# Side-chain substitutions in a minibinder against a Variovorax putative metal-chelating protein

A small helical binder has to cover nonpolar surface while satisfying the charged and backbone groups that it shields from water. The site considered here, on a putative zinc- or iron-chelating domain-containing protein from unclassified Variovorax, poses both demands: its helices expose aliphatic and aromatic side chains among charged ones, and its loops carry acidic residues. The 66-residue binder meets this surface with two helices.

Target sequence: MIWLQRAASAWARPLEDVGACRSGCAHCCHIAVTISRVEAARLARASGRSLNMPTHPVRLDALETEADVINAQETLQQLPTPSPCPFLVRETCSVYEHRPIACRVLVNLDDDDLLCRHAPTYSAEVPYADARAIKALALSAQASSEFADIRDFFPA

Starting binder sequence: NISSYLKREARSSIKSLQREIERLRKNLKSKRTRRLLEVLEENLKPNQRIVKFLIAFLDFKERISS

The predicted pose of the binder on its target:
């Protein structure tokens, strides 16, 4: 896990240099964030929070058809509650050094954060860097794990 | 299955990156556009390596799990 997270941060760093993402930005804490159970366990340990087991997690190794994959993606893209990320504390990430891969590779390539400010409404198409290759690798390395939104692992 | 989907998405991301690089090469009108092009060009080879590794990894997993 640490190797994948380091690789994700190294992949993102040059993109962050030309994009709109800045330290202290919290816009991405208001959208759906998919994490693995492995990542959730690490966050629980780092934060002291109790780890909740989602009732309907996605298991990648159980997805048999393309329809199964599409349905899983639609489920994971839905915000399970309107609350911001449970680790957003006073406009900062309280577990920044332990961020899941999804949070590390989400880079806005625009020259300002205007579209990010509107992203929670789904009316904004933020020009994020295309992270599909590194996301696919991360998912494949964790295919036996359970996946869900961070809010399902850490309900309010 | 999920392996075929992941390979397809990863390959598609390379094609999308290549198209964006070409688009920027044809429209170098600002300092920012030039900097973005440079970063995306430097990002291409790492992404190609990731895709190559991903395909090999998924093919290996399929062989040993059947």
């Amino acid at each position: 896990m640490i190797w994948l997270q380091r690789a994700a941060s190294a992949w993102a760093r040059p993109l962050e240099d030309v994009g709109a993402c800045r330290s202290g930005c919290a816009h991405c804490c208001h959208i759906a964030v998919t994490i693995s159970r492995v990542e959730a366990a690490r966050l629980a340990r780092a934060s002291g929070r109790s780890l909740n087991m989602p009732t309907h997690p996605v298991r990648l190794d159980a997805l048999e058809t393309e329809a199964d994959v599409i349905n899983a993606q639609e489920t994971l893209q839905q915000l399970p509650t309107p609350s911001p990320c449970p680790f957003l504390v006073r406009e900062t990430c309280s577990v920044y050094e332990h961020r899941p891969i999804a949070c590390r590779v989400l880079v806005n390539l625009d020259d300002d954060d205007l579209l990010c400010r509107h992203a929670p409404t789904y009316s904004a198409e933020v020009p994020y860097a295309d992270a599909r290759a590194i996301k696919a690798l991360a998912l494949s390395a964790q295919a036996s794990s359970e996946f869900a939104d961070i809010r399902d692992f850490f309900p309010a | 299955n999920i392996s075929s989907y992941l390979k397809r998405e990863a390959r598609s991301s390379i094609k999308s990156l290549q198209r964006e690089i070409e688009r920027l090469r044809k429209n170098l009108k600002s300092k920012r556009t030039r900097r973005l092009l440079e970063v995306l060009e430097e990002n291409l080879k790492p992404n190609q390596r990731i895709v190559k590794f991903l395909i090999a990894f998924l093919d290996f997993k399929e062989r040993i799990s059947s």

All structures and binding outcomes are computed, and none has been checked by experiment. Mutations always refer to the binder, and each variant is made from and compared with the current lead, the best design up to that point.

## 1. V39A

In the starting design, V39 on binder helix 2 rests against target P14, L15 and V18. The alanine variant is predicted to bind more tightly and becomes the current lead. A39 retains only V18, while on helix 1, binder I2 gains target L63 and E64 and a few other contacts come or go. A smaller side chain may let the binder settle more favorably against the target.

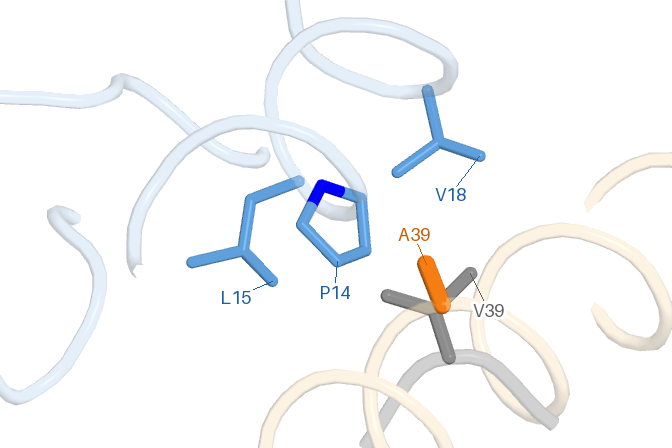
V39A beside target P14, L15 and V18, with the old side chain in gray, the new one in orange and target residues in blue. Here and below, any dashes link polar atoms that lie close in one sampled model; the text follows the consensus of the predictions, so the two can differ.

## 2. F57Q

F57, late in helix 2, covers target S140 and A141. Glutamine leaves predicted affinity essentially unchanged, and the lead stands. Q57 has no persistent partner, but binder L6 reaches target S140 and binder S13 hydrogen-bonds to target D130. Either the ring contributes little or these additions compensate.

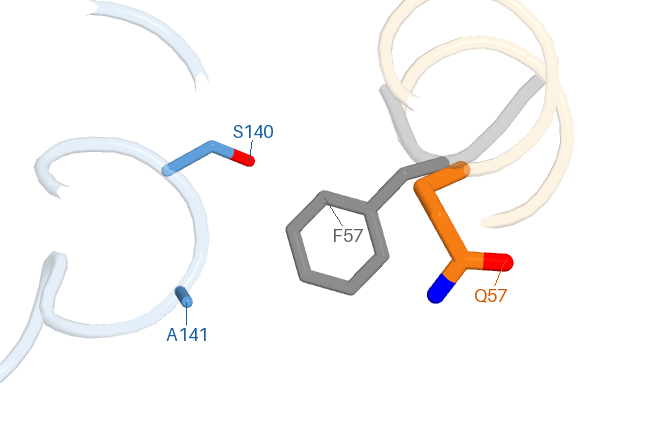
F57Q with target S140 and A141.

## 3. F53W

F53 on helix 2 lies against target L137. Enlarging it to tryptophan is expected to reduce affinity, so phenylalanine stays. W53 contacts target W3 in place of L137, suggesting that the larger ring fits the original spot poorly and finds no equivalent substitute.

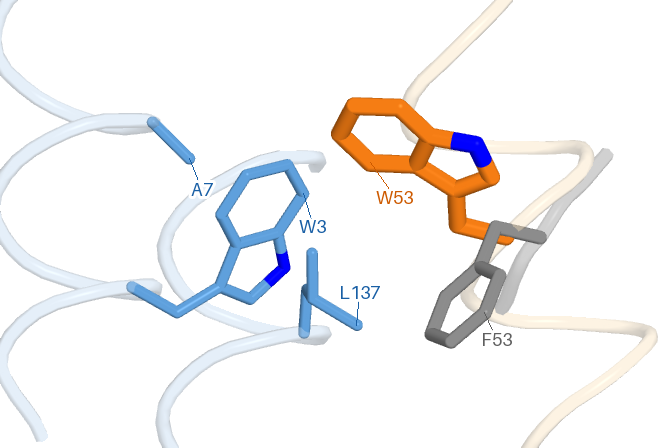
F53W with target W3, A7 and L137.

## 4. S13I/R32V

S13 on helix 1 touches target R132. R32 on helix 2 hydrogen-bonds to the backbone of target V18, L109 and D110 and lies against D111. The pair of mutations brings a large predicted loss and is discarded. I13 adds target A133, whereas V32 only grazes D111 and cannot form the hydrogen bonds. Their disappearance is a plausible cause, although this variant cannot separate the two mutations.

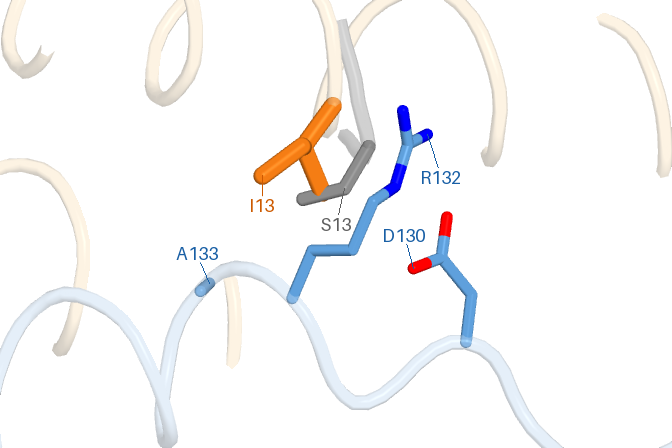
S13I with target D130, R132 and A133.

## 5. I2V

I2, at the start of helix 1, nestles among target L60, L63, E64, T65 and V69. With valine, predicted binding is about the same, and the lead is retained. V2 keeps all these partners and binder L6 gains target L60, so the extra carbon of isoleucine appears dispensable.

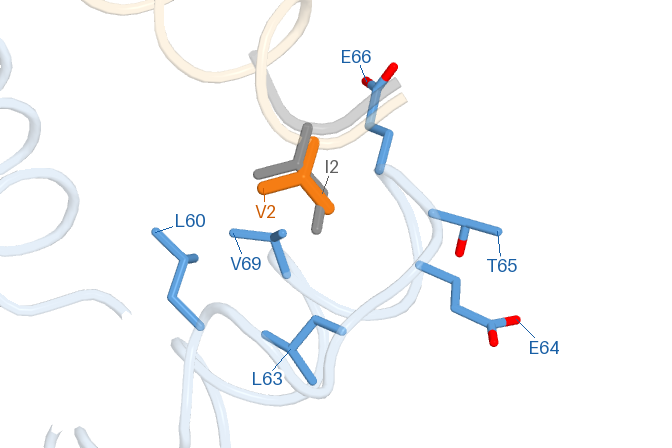
I2V with target L60, L63, E64, T65, E66 and V69.

## 6. I2L

Leucine now replaces I2 in the same target patch, which runs from L60 to V69. No appreciable change in affinity is predicted, and isoleucine remains. L2 keeps only V69, which suggests that the wider contacts of this position count for little.

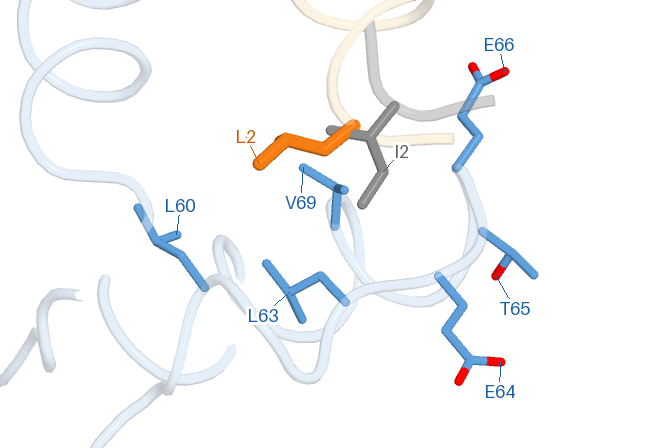
I2L with target L60, L63, E64, T65, E66 and V69.

## 7. K61F

K61, near the end of helix 2, donates a hydrogen bond to the backbone of target S140. The phenylalanine variant is predicted to bind more weakly and is dropped. F61 finds no lasting partner, and helix 1 loses contact with target L63, E64 and I70. The likely cost is a polar anchor given up with no nonpolar burial in return.

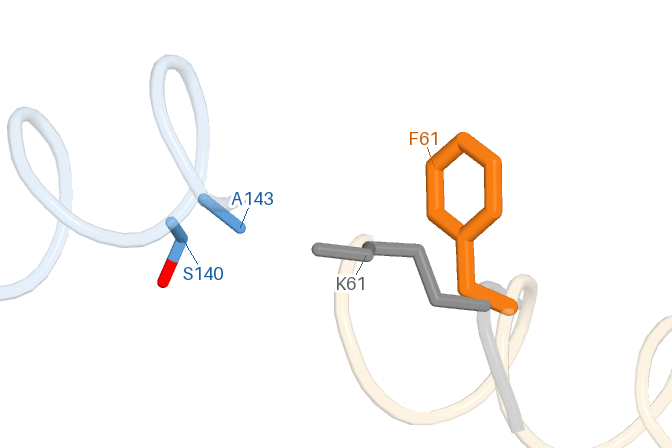
K61F with target S140 and A143.

## 8. R32M

Methionine alone is substituted for R32, which bonds to the backbone of target V18, L109 and D110. This is expected to reduce affinity sharply, and the lead is unchanged. M32 merely brushes target D111, and helix 1 sheds some packing. Methionine is long and flexible but lacks the guanidinium group, so arginine's hydrogen bonds, and perhaps its charge beside the aspartates, appear to be what matters.

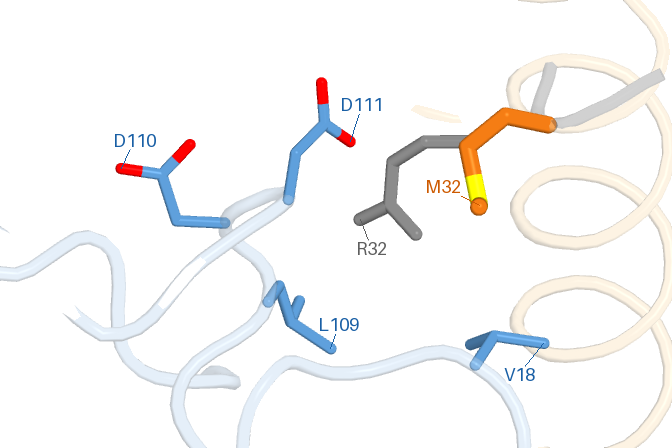
R32M with target V18, L109, D110 and D111.

## 9. E42W

E42, midway along helix 2, leans on target P14. Tryptophan gives a predicted loss and is not kept. W42 still touches P14 but acquires no further partner, while helix 1 loses contact with target E64, I70 and A133. The added bulk seems to buy no useful surface.

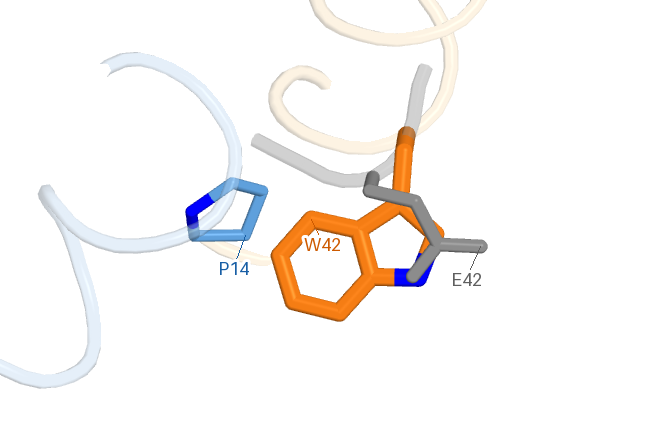
E42W with target P14.

## 10. E42V

The same glutamate against target P14 is changed to valine. Weaker binding is predicted, so E42 stays. V42 preserves the P14 contact, with mixed gains and losses elsewhere, and the contacts do not explain the result. Since both a large and a small hydrophobic residue fare worse, this position may prefer a polar or charged side chain.

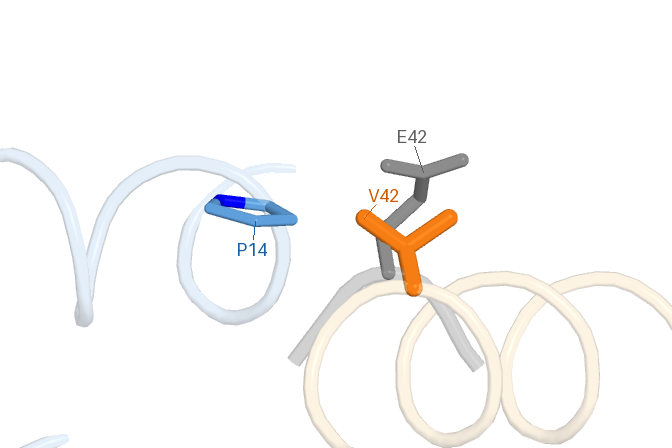
E42V with target P14.

## 11. R32S

Serine takes the place of R32, the donor to the backbone of target V18, L109 and D110. The variant is expected to lose affinity and is set aside. S32 makes only marginal contact with target D111; its hydroxyl presumably cannot reach the backbone groups. The contacts do not show why the penalty is milder than with methionine.

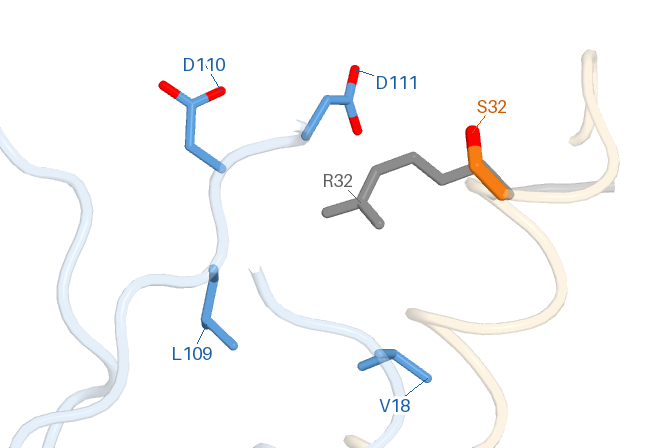
R32S with target V18, L109, D110 and D111.

## 12. S13T/N43S

S13 touches target R132, while N43 on helix 2 hydrogen-bonds to the backbone of target W11 and contacts L15. Together the mutations are predicted to weaken binding, and neither is adopted. T13 trades R132 for target D130 and A133, hydrogen-bonding to D130. S43 loses the backbone bond and nearly leaves L15, and binder E42 and N47 lose packing against target P14 and W11, respectively. Loosening around W11 could account for the loss, but neither mutation is isolated.

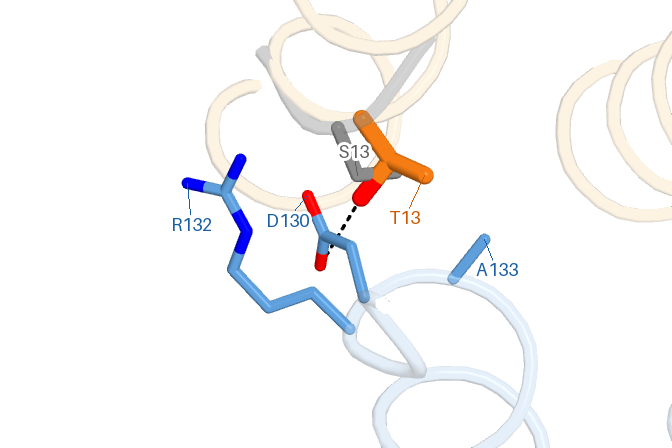
S13T with target D130, R132 and A133.

## 13. S13A/L54T

Here S13, beside target R132, is mutated along with L54, which sits on target A136 and L137 from helix 2. The outcome is a predicted loss, leaving the lead in place. A13 keeps R132 and adds A133, T54 keeps both of leucine's partners, and helix 1 contacts shift. Threonine is smaller, more polar and less suited to a helix, which may matter here, though S13A could also contribute.

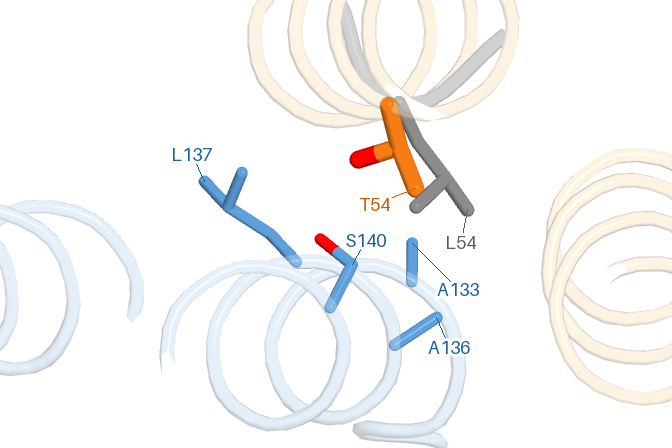
L54T with target A133, A136, L137 and S140.

## 14. L54P

Proline is introduced at L54, the residue against target A136 and L137. Binding is predicted to be much weaker, and leucine is kept. P54 holds no stable target contact, and neighboring binder F53 loses L137 as well. Lacking a backbone NH, proline probably distorts the helix in addition to removing leucine's nonpolar surface.

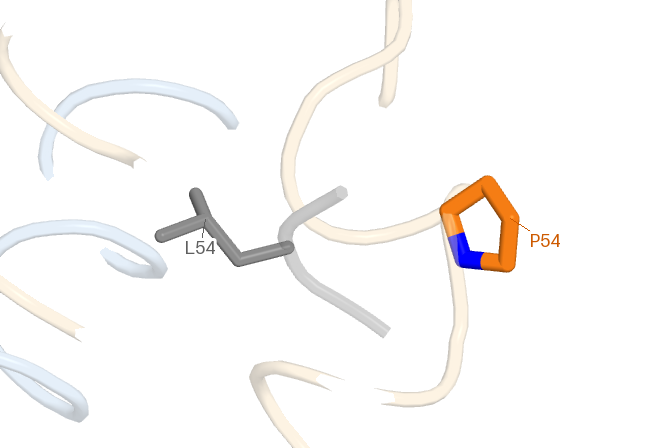
L54P, with the old binder laid onto the new pose and no target residue near enough to draw.

## 15. I2V/P46I

I2 contacts target L60, L63, E64, T65 and V69, while P46, within helix 2, has no consistent target partner. The combination is expected to enhance affinity and becomes the current lead. V2 keeps the same neighbors, and I46 now lies against target W11 and P14. Because I2V alone was neutral, P46I is the likely source of the gain. Isoleucine covers nonpolar rings and restores a backbone NH, which may also regularize the helix.

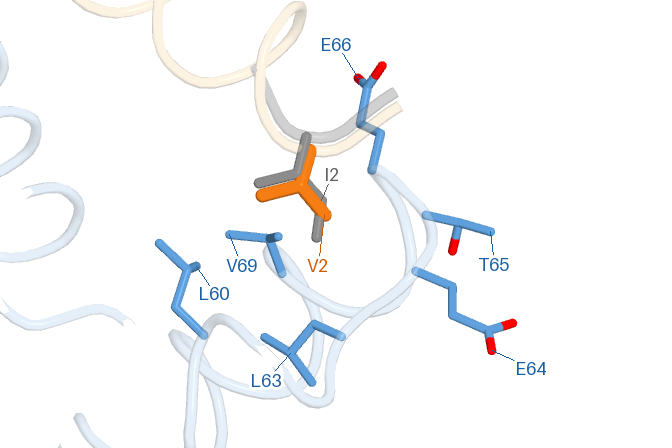
I2V with target L60, L63, E64, T65, E66 and V69.

## 16. R35Y

R35 on helix 2 hydrogen-bonds to the backbone of target D17 and lies along V18. The tyrosine variant is predicted to bind about as well as the lead, which is retained. Y35 lacks the bond and hardly reaches V18, so this arginine appears far less important than R32.

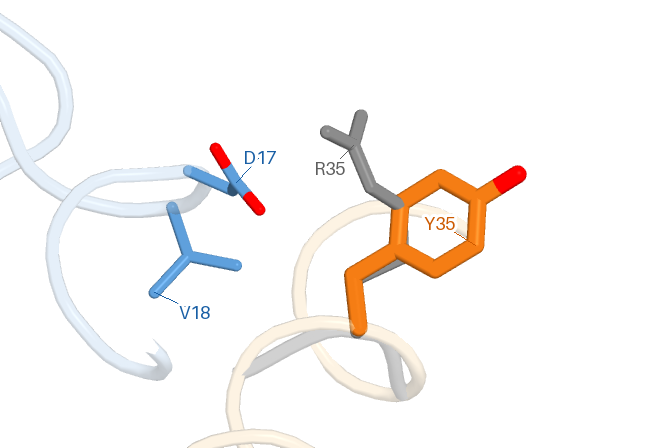
R35Y with target D17 and V18.

## 17. K31G/N47T

Both positions are on helix 2: K31 has no regular target contact, and N47 both hydrogen-bonds to target W11 and rests against it. Predicted affinity holds roughly level, and the mutations are not carried forward. G31 likewise has no partner, T47 keeps a hydrogen bond to W11 without the packing, and binder R35 loses its bond to target D17. Threonine may preserve the useful part of asparagine's role, although offsetting effects cannot be excluded.

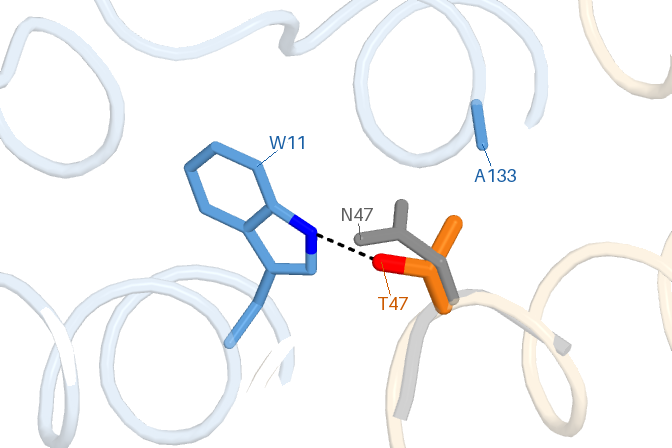
N47T with target W11 and A133.

## 18. N1K/A39W

N1, at the binder's N-terminus, skims target E64 and E66, and A39 fits against target L15 and V18. A large loss is predicted, and the lead stands. K1 only skims E64. W39 contacts target P14, D17 and V18 but not L15, while binder R35 loses its bond to D17 and binder V2 loses E64. Crowding by tryptophan would agree with the earlier benefit of shrinking position 39, but a contribution from N1K is not ruled out.

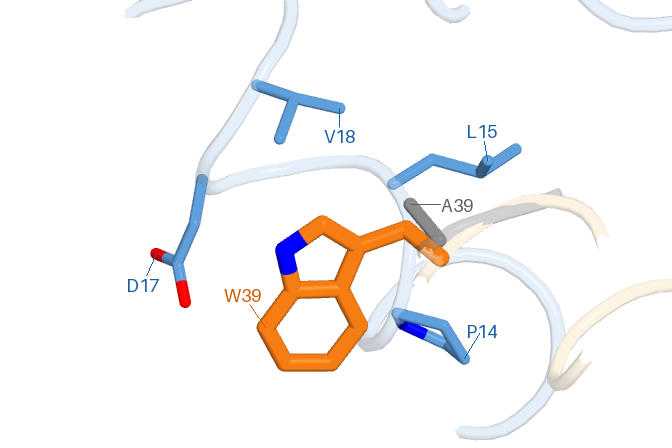
A39W with target P14, L15, D17 and V18.

## The final design and what the target favors

The best design overall is variant 15, which carries I2V/V39A/P46I. It is predicted to bind much more tightly than the starting design, and its interface is modelled with confidence.

Final binder sequence: NVSSYLKREARSSIKSLQREIERLRKNLKSKRTRRLLEALEENLKINQRIVKFLIAFLDFKERISS

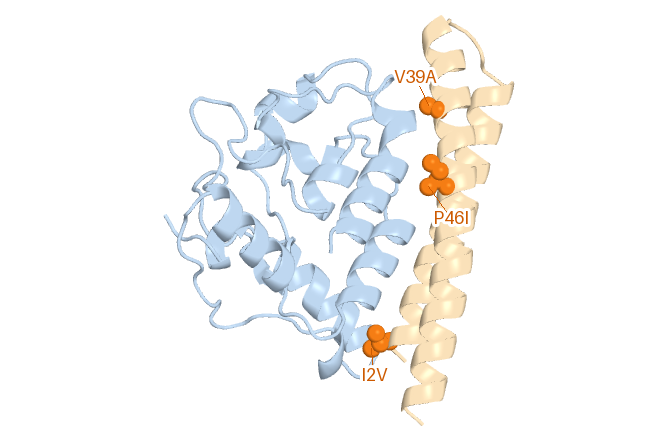
The final complex, with the target in pale blue, the binder in pale orange and side chains that differ from the start as orange spheres.

The predictions favor a binder anchored through helix 2 by both hydrogen bonds and nonpolar packing. Arginine at position 32 reaches the backbone of target V18, L109 and D110, and lysine at 61 reaches that of target S140; every tested replacement of either is unfavorable. Between them, the preferred residues are a small alanine at 39 against target L15 and V18, an aliphatic isoleucine at 46 over target W11 and P14, and phenylalanine at 53 and leucine at 54 against target L137. Glutamate is favored over the hydrophobic residues tried at 42. Polar side chains at 43 and 47 hydrogen-bond to target W11, although neither position was varied alone.

Position 2 accepts isoleucine, valine or leucine, and positions 35 and 57 each tolerate the substitution tried. Binder I50, against target W11, A133, I134 and L137, was never mutated, nor were the salt bridges from binder R8 to target E66 and binder E9 to target R132, so their importance is unknown.

The predictions argue against removing the backbone-binding donors at 32 and 61, placing proline at 54, and adding tryptophan at 42, 53 or, probably, 39. Added nonpolar surface appears to help at position 46, where it meets a patch of the target that this residue previously left uncovered.